User: The target is 6,7-dimethyl-8-ribityllumazine synthase from Verrucomicrobiota.

Target sequence: MSSAQPIRPRMVGKATFSFALVASQYNQEYVQGLVTHAHQELNELEPGCTATLVWAPGAFEIPLLAKLVAEKKKYNAILALGVVLQGATAHADLIGRAVTDSLQRISLEYSVPVINEVLLLQNEDQARQRCLELELNRGIEAARAAVSSARTVREIVSKL

Starting nanobody, numbered sequentially: QVQLVESGGGSVQAGGSLRLSCVASGDISRIQTFGWFRQAPGKEREGVAALNTKDGRTYYADSVKGRFTVSLDNAKNTVYLQMNSLKPEDTALYYCAASRLHQIGGLPANIFDYWGQGTQVTVSA

Predicted starting complex, target first:
Amino acid sequence: MSSAQPIRPRMVGKATFSFALVASQYNQEYVQGLVTHAHQELNELEPGCTATLVWAPGAFEIPLLAKLVAEKKKYNAILALGVVLQGATAHADLIGRAVTDSLQRISLEYSVPVINEVLLLQNEDQARQRCLELELNRGIEAARAAVSSARTVREIVSKL
Amino acid sequence: QVQLVESGGGSVQAGGSLRLSCVASGDISRIQTFGWFRQAPGKEREGVAALNTKDGRTYYADSVKGRFTVSLDNAKNTVYLQMNSLKPEDTALYYCAASRLHQIGGLPANIFDYWGQGTQVTVSA
Repeated sequence: MSSAQPIRPRMVGKATFSFALVASQYNQEYVQGLVTHAHQELNELEPGCTATLVWAPGAFEIPLLAKLVAEKKKYNAILALGVVLQGATAHADLIGRAVTDSLQRISLEYSVPVINEVLLLQNEDQARQRCLELELNRGIEAARAAVSSARTVREIVSKL
Repeated sequence: QVQLVESGGGSVQAGGSLRLSCVASGDISRIQTFGWFRQAPGKEREGVAALNTKDGRTYYADSVKGRFTVSLDNAKNTVYLQMNSLKPEDTALYYCAASRLHQIGGLPANIFDYWGQGTQVTVSA
């Protein structure tokens, strides 16, 4: 009979969570910052996780690719990452609303957390602050939300 | 922690071939992508080739397609870059890189987690 404190083995060579990052190619310097920081933070929070990065041509195409990713039913959360500079396009608000609505529908349809970090930013100073610098980095926040949501879903489903 | 050690660089005449090797060691079970990058004098570092460890897909820069081949020997944890029909413009310091991130589409951006120290390739006219 074992003692009262059995040690759980660490997961060796297998991820406990799998994440997908669906990232826009527009404003790629800043989006690469979001991806880099999200990836690093995911690895810090869940050292055993795996992540898949899918590049979308632009922010408007992110929902389609997120849907294809969700259909595989092998990801515990999906991170939508994009940067739309409001001064660069007259249709920024329309893009933001369409993306937000579509990502929410995908999340509900496939029962998978979809973290929306398709950012509508006013200028490049804001983009640098949110995407490249550490203190207000939205990639880091996206990773934290993705991990928290993935853990919550797994816990709730296991108890239903 | 992952360590990457490149070898196989050297000098060769135009039209020749070289095979670069990159031995990966440490906690490599979670590596999902290997990449080869190069930096020529006075130029920015650029992606040359990448290989996804999960499905074996490969990606190449246009400048090397048809001449370079990336491959992986899982038993030896070694990534190779076979470089054929070398040109003087292929002269560069070549880096092996590895990522825990699986990429679909395109050559890798600057999101690789681990880097080797590089091996010099010099192609004379």

Reply: Every structure and every effect on binding here is computed rather than measured.

User: The first candidate changes CDR3 residues His102 to Tyr, Pro108 to Tyr and Asn110 to Gly. His102 pairs its backbone with target Ala51 and Leu53 and rests on Thr52, Pro108 has no steady contact, and Asn110 grazes target Thr36. Does the set help, hurt or do neither?

Reply: It helps predicted binding, and this becomes the parent sequence. Tyr102 keeps the histidine's contacts. Tyr108 lies against target Gln32, Val35 and Trp55 and hydrogen-bonds to Thr36 and the Gln32 backbone, while Gly110's backbone bonds to Thr36. Better coverage of the target helix may explain the gain, but no substitution can be credited alone.

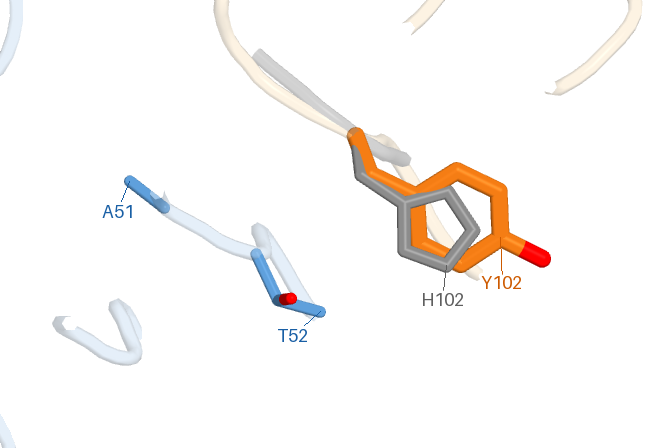
His102 to Tyr beside target Ala51 and Thr52, with the old side chain gray, the new one orange and the target blue. Each close-up shows one of several predicted models, with close polar atoms joined by dashes; only those that persist from model to model count as bonds in the text.

User: Take Ser99 to Tyr, Tyr102 to His and Gly110 to Asn. Ser99 skims target His39, and the other two make the contacts just described. Can this be regarded as beneficial?

Reply: No, it is predicted to be strongly detrimental, so the parent sequence stays. Tyr99 meets target His39, His102 keeps the backbone pairing, and Asn110 bonds to target Gln32. However, binder Gln32 and Asp113 lose their hydrogen bonds to target Ala51 and His39, respectively. The loop may sit less well, though the three effects cannot be separated.

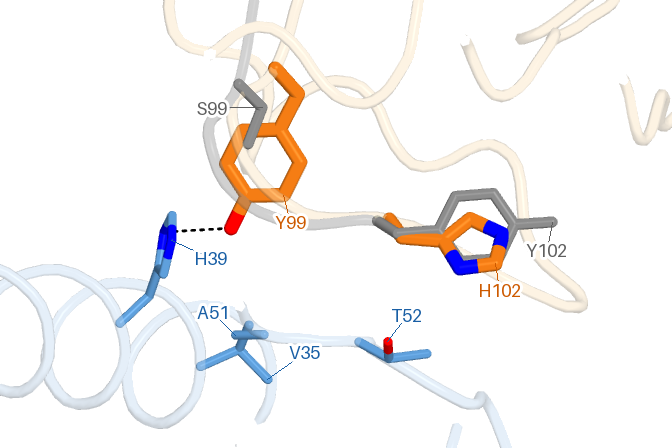
Tyr102 to His and Ser99 to Tyr, with target Val35, His39, Ala51 and Thr52.

User: Asp113 in CDR3 hydrogen-bonds to target His39. Briefly, Asp113 to Lys and binding?

Reply: It improves predicted binding and is carried forward. Lys113 has no steady contact, but binder Tyr108 now reaches target Gln25 and Gln28, while Leu101 leaves target Thr52. Any benefit seems indirect, and the original hydrogen bond appears dispensable.

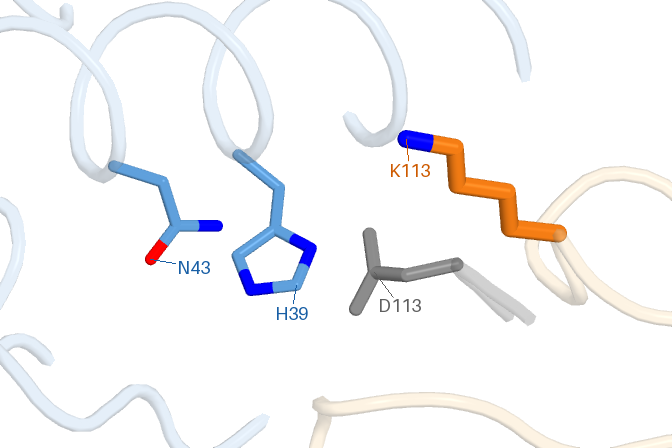
Asp113 to Lys, with target His39 and Asn43.

User: Tyr102 pairs with the backbone of target Ala51 and Leu53. What is the net effect of Tyr102 to Pro?

Reply: A large predicted loss, and the substitution is dropped. No reliable binding arrangement emerges. Proline lacks an amide hydrogen and restricts the backbone, so it probably breaks the pairing with the target strand.

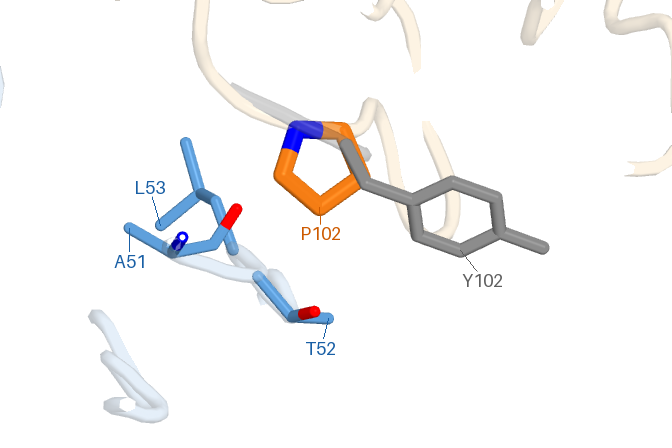
Tyr102 to Pro, laid onto the parent's pose, with target Ala51, Thr52 and Leu53.

User: Next door, Gln103 rests on target Leu53. How would you rate Gln103 to Ile?

Reply: It helps greatly in the prediction and joins the parent sequence. Ile103 touches the same leucine. Its nonpolar side chain likely suits that partner better, and its β-branching favors the extended backbone used in strand pairing.

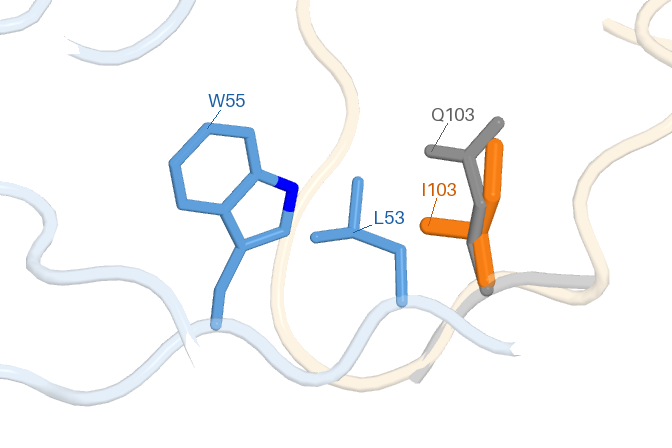
Gln103 to Ile, with target Leu53 and Trp55.

User: Ile111 in CDR3 nestles against target Gln32, Val35, Leu53 and Trp55. Is Ile111 to Asp beneficial?

Reply: No, it is predicted to be inconsequential, and Ile stays. Asp111 still touches Leu53 and Trp55, and hydrogen-bonds to target Gln32 and Trp55. Binder Gly105 also gains a backbone bond to target Gln25. These polar contacts may offset the lost nonpolar packing.

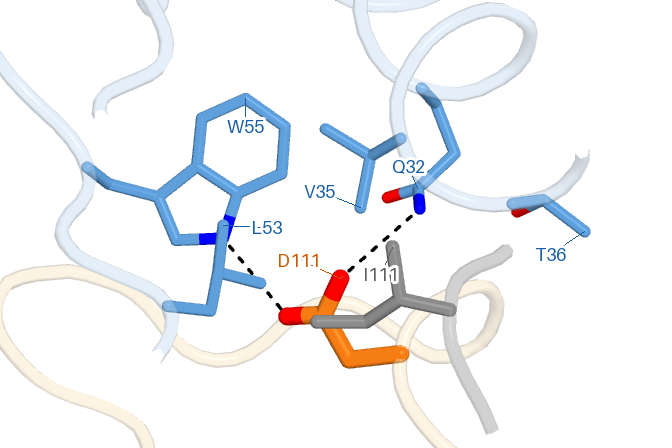
Ile111 to Asp, with target Gln32, Val35, Thr36, Leu53 and Trp55.

User: Consider Arg100 to Asn, Gly106 to Phe and Tyr108 to Phe, all in CDR3. Arg100 brushes the target around His39 and Asn43, and Gly106 brushes Trp55. Tyr108 bonds to target Gln25 and also lies on Gln28, Gln32 and Trp55. What happens to binding?

Reply: The set badly impairs predicted binding and is discarded. Asn100 bonds to target His39, Asn43 and Cys49, and Phe106 lies on Gln25 and Trp55. Phe108, lacking the hydroxyl, loses Gln25 and Gln28, and binder Gly110 and Ile111 both lose target Gln32. The new contacts may come at the cost of the loop's fit, with no single cause isolated.

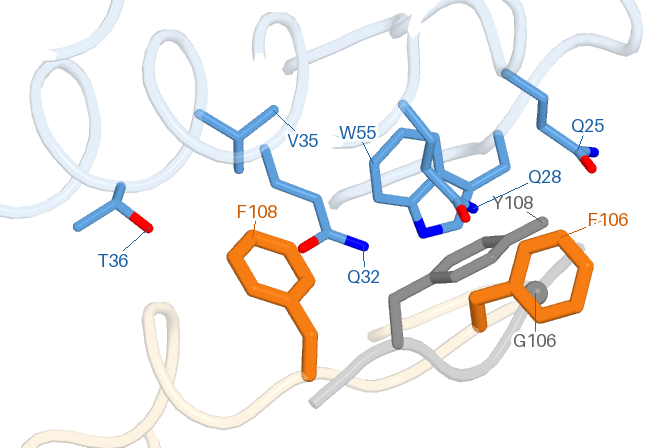
Tyr108 to Phe and Gly106 to Phe, with target Gln25, Gln28, Gln32, Val35, Thr36 and Trp55.

User: Phe34 in CDR1, Lys54 in CDR2 and Phe112 in CDR3 make no steady target contact. What is the net effect of Phe34 to Met, Lys54 to Ala and Phe112 to Tyr?

Reply: A large loss in computed binding, so none is kept. Only Ala54 reaches the target, grazing Arg10. Binder Gln32 and Gly110 lose their bonds to target Ala51 and Thr36, respectively. The replaced residues may support the loops from within, but the contacts do not settle this.

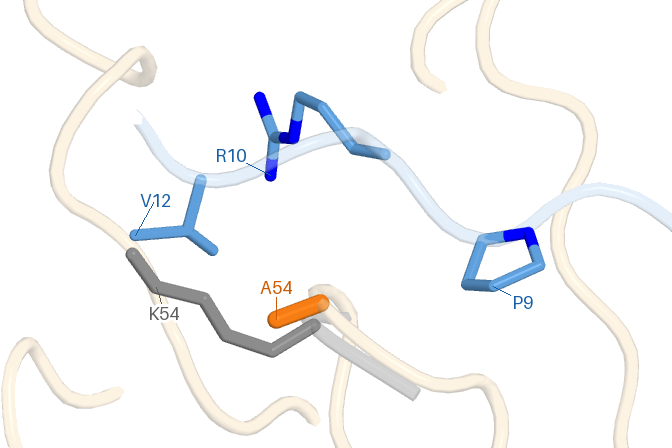
Lys54 to Ala, with the old binder laid onto the new pose, near target Pro9, Arg10 and Val12.

User: Arg100 lightly touches target His39, Asn43, Pro47, Cys49 and Ala51. Does Arg100 to Ser help or hurt?

Reply: It is neutral in the prediction, and Arg remains. Ser100 hydrogen-bonds to target His39. The long, charged side chain apparently offers little that a small polar one cannot replace.

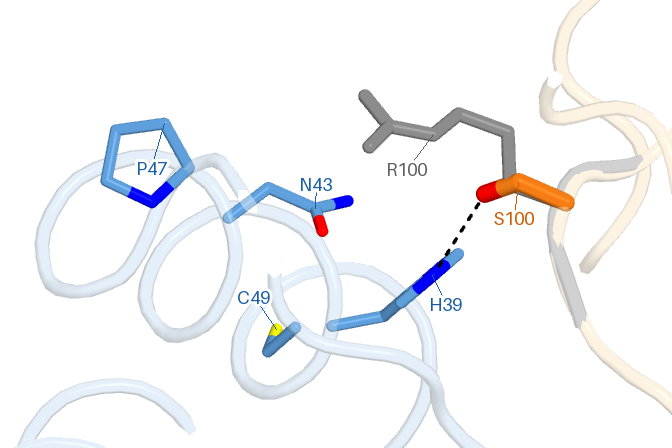
Arg100 to Ser, with target His39, Asn43, Pro47 and Cys49.

User: Arg30 in CDR1 rests on target Gly48, Leu101 sits against His39, Ala51 and Leu53, and Gly106 skims Trp55. Are Arg30 to Gln, Leu101 to Gln and Gly106 to Ile beneficial together?

Reply: No, they are predicted to be highly detrimental and are not adopted. The complex has no dependable modelled arrangement. Putting a polar group in Leu101's largely nonpolar seat is a plausible cause, as is stiffening the loop at Gly106, but neither is tested alone.

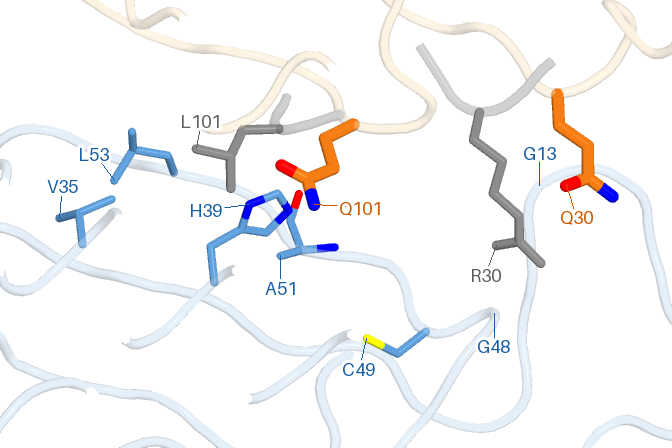
Leu101 to Gln and Arg30 to Gln, with target residues including Val35, His39, Gly48, Ala51 and Leu53.

User: Back to Ile111, against target Gln32, Val35, Leu53 and Trp55. Briefly, Ile111 to Leu?

Reply: It impairs predicted binding, so the parent sequence stands. Leu111 keeps only Leu53 and Trp55, and binder Gly110 loses its bond to target Thr36. Since Asp is tolerated, shape seems to matter more than nonpolar character alone: leucine gives up the helix contacts without offering hydrogen bonds of its own.

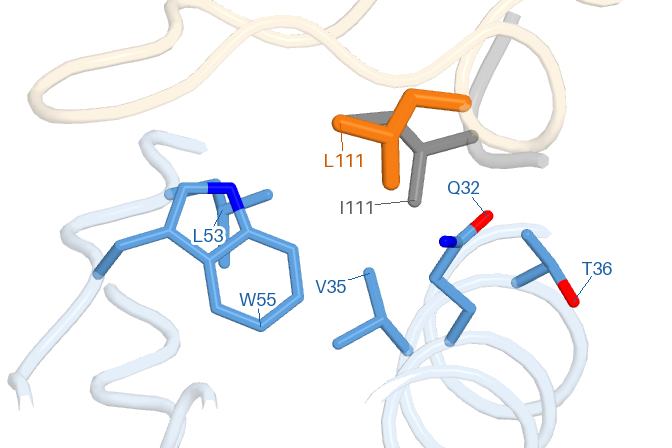
Ile111 to Leu, with target Gln32, Val35, Thr36, Leu53 and Trp55.

User: Ile28 in CDR1 has no lasting target contact. What is the net effect of Ile28 to Leu?

Reply: No net effect is predicted, and Ile is retained. Leu28 also stays clear of the target, which probably explains why this conservative swap matters little.

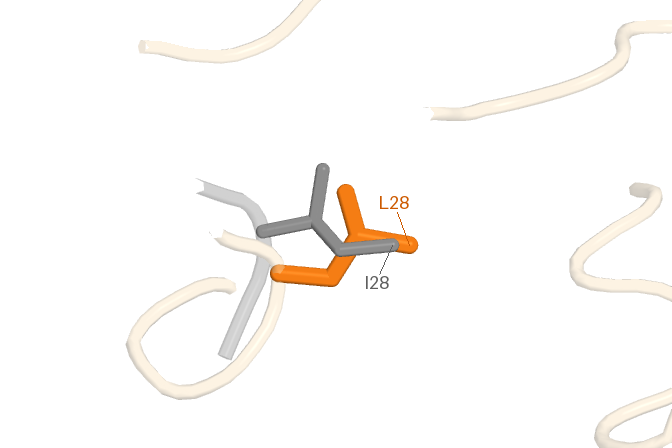
Ile28 to Leu, with no target residue close enough to be drawn.

User: How would you rate Ile111 to Trp, at that same spot between the target's helix and strand?

Reply: It hurts predicted binding severely and is rejected. Trp111 keeps all of isoleucine's partners, adds target Thr36 and bonds to the backbone of target Gln32. Yet binder Tyr108 loses target Gln25, and Gly110 loses its bond to target Gln32. The bulky ring probably displaces its neighbors.

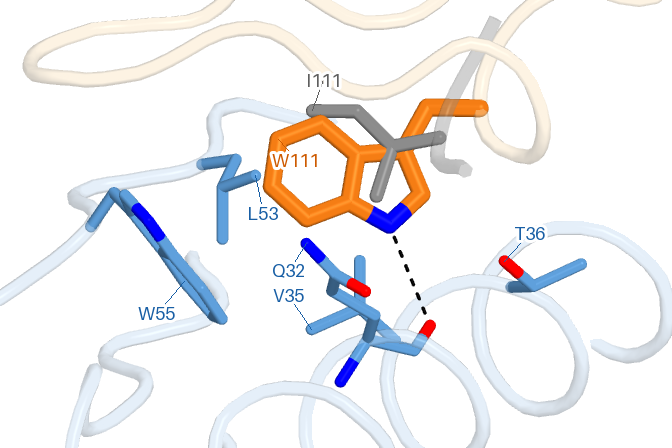
Ile111 to Trp, with target Gln32, Val35, Thr36, Leu53 and Trp55.

User: Gly110 bonds through its backbone to target Gln32 and Thr36. Is Gly110 to Tyr beneficial?

Reply: No, it is predicted to be detrimental, and Gly stays. Tyr110 bonds to target Gln28 and spreads over Gln32, Val35, Thr36 and Trp55. The glycine's backbone bonds disappear, and binder Tyr108 and Ile111 lose helix contacts. Having no side chain likely lets the loop lie close, which would also fit the poor result for the candidate restoring Asn110.

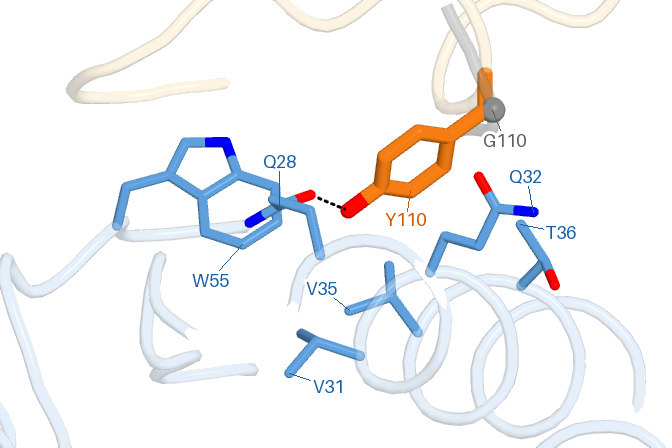
Gly110 to Tyr, with target Gln28, Val31, Gln32, Val35, Thr36 and Trp55.

User: Arg30 rests on target Gly48. Briefly, Arg30 to His and binding?

Reply: No effect is predicted, so the parent sequence is unchanged. His30 makes no steady contact, suggesting that the touch on this target loop contributes little.

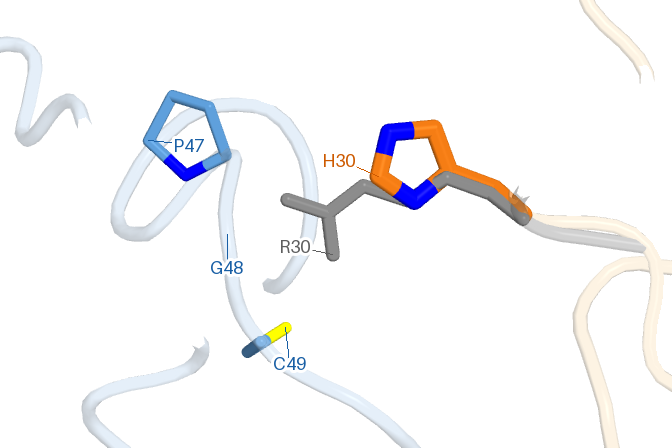
Arg30 to His, with target Pro47, Gly48 and Cys49.

User: Which design is best overall, and what does this target want?

Reply: The best carries His102 to Tyr, Gln103 to Ile, Pro108 to Tyr, Asn110 to Gly and Asp113 to Lys. Its interface is confidently modelled, and its predicted binding is far better than the starting design's.

Final sequence: QVQLVESGGGSVQAGGSLRLSCVASGDISRIQTFGWFRQAPGKEREGVAALNTKDGRTYYADSVKGRFTVSLDNAKNTVYLQMNSLKPEDTALYYCAASRLYIIGGLYAGIFKYWGQGTQVTVSA

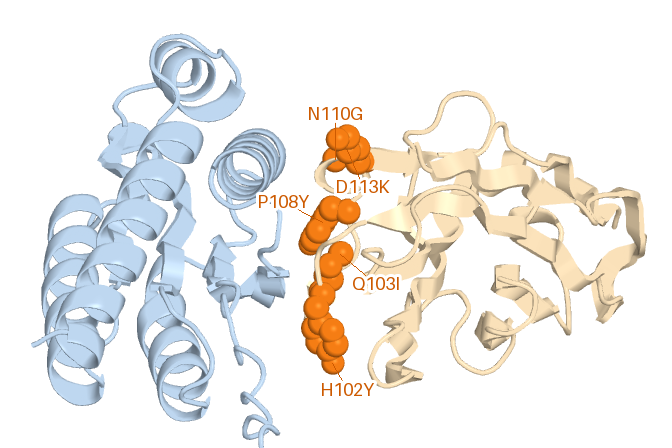
The final complex, with the target pale blue, the binder pale orange and side chains that differ from the start as orange spheres.

The predictions favor a CDR3 that pairs with the target strand from Ala51 to Trp55 through the backbones of binder residues 102 and 104, with nonpolar Leu101 and Ile103 against target Leu53. The loop then covers the neighboring helix with Tyr108, which also bonds to target Gln25, a close-lying Gly110, and a compact residue at 111, where Ile and Asp fare alike. The evidence for Leu101 and Tyr108 comes only from grouped substitutions. Binder position 113 prefers Lys to Asp, while 28, 30 and 100 tolerate the single swaps tried.

The predictions disfavor proline at 102, Tyr at 110, and Leu or Trp at 111. Extra contacts tend not to pay when they unseat the rest of the loop.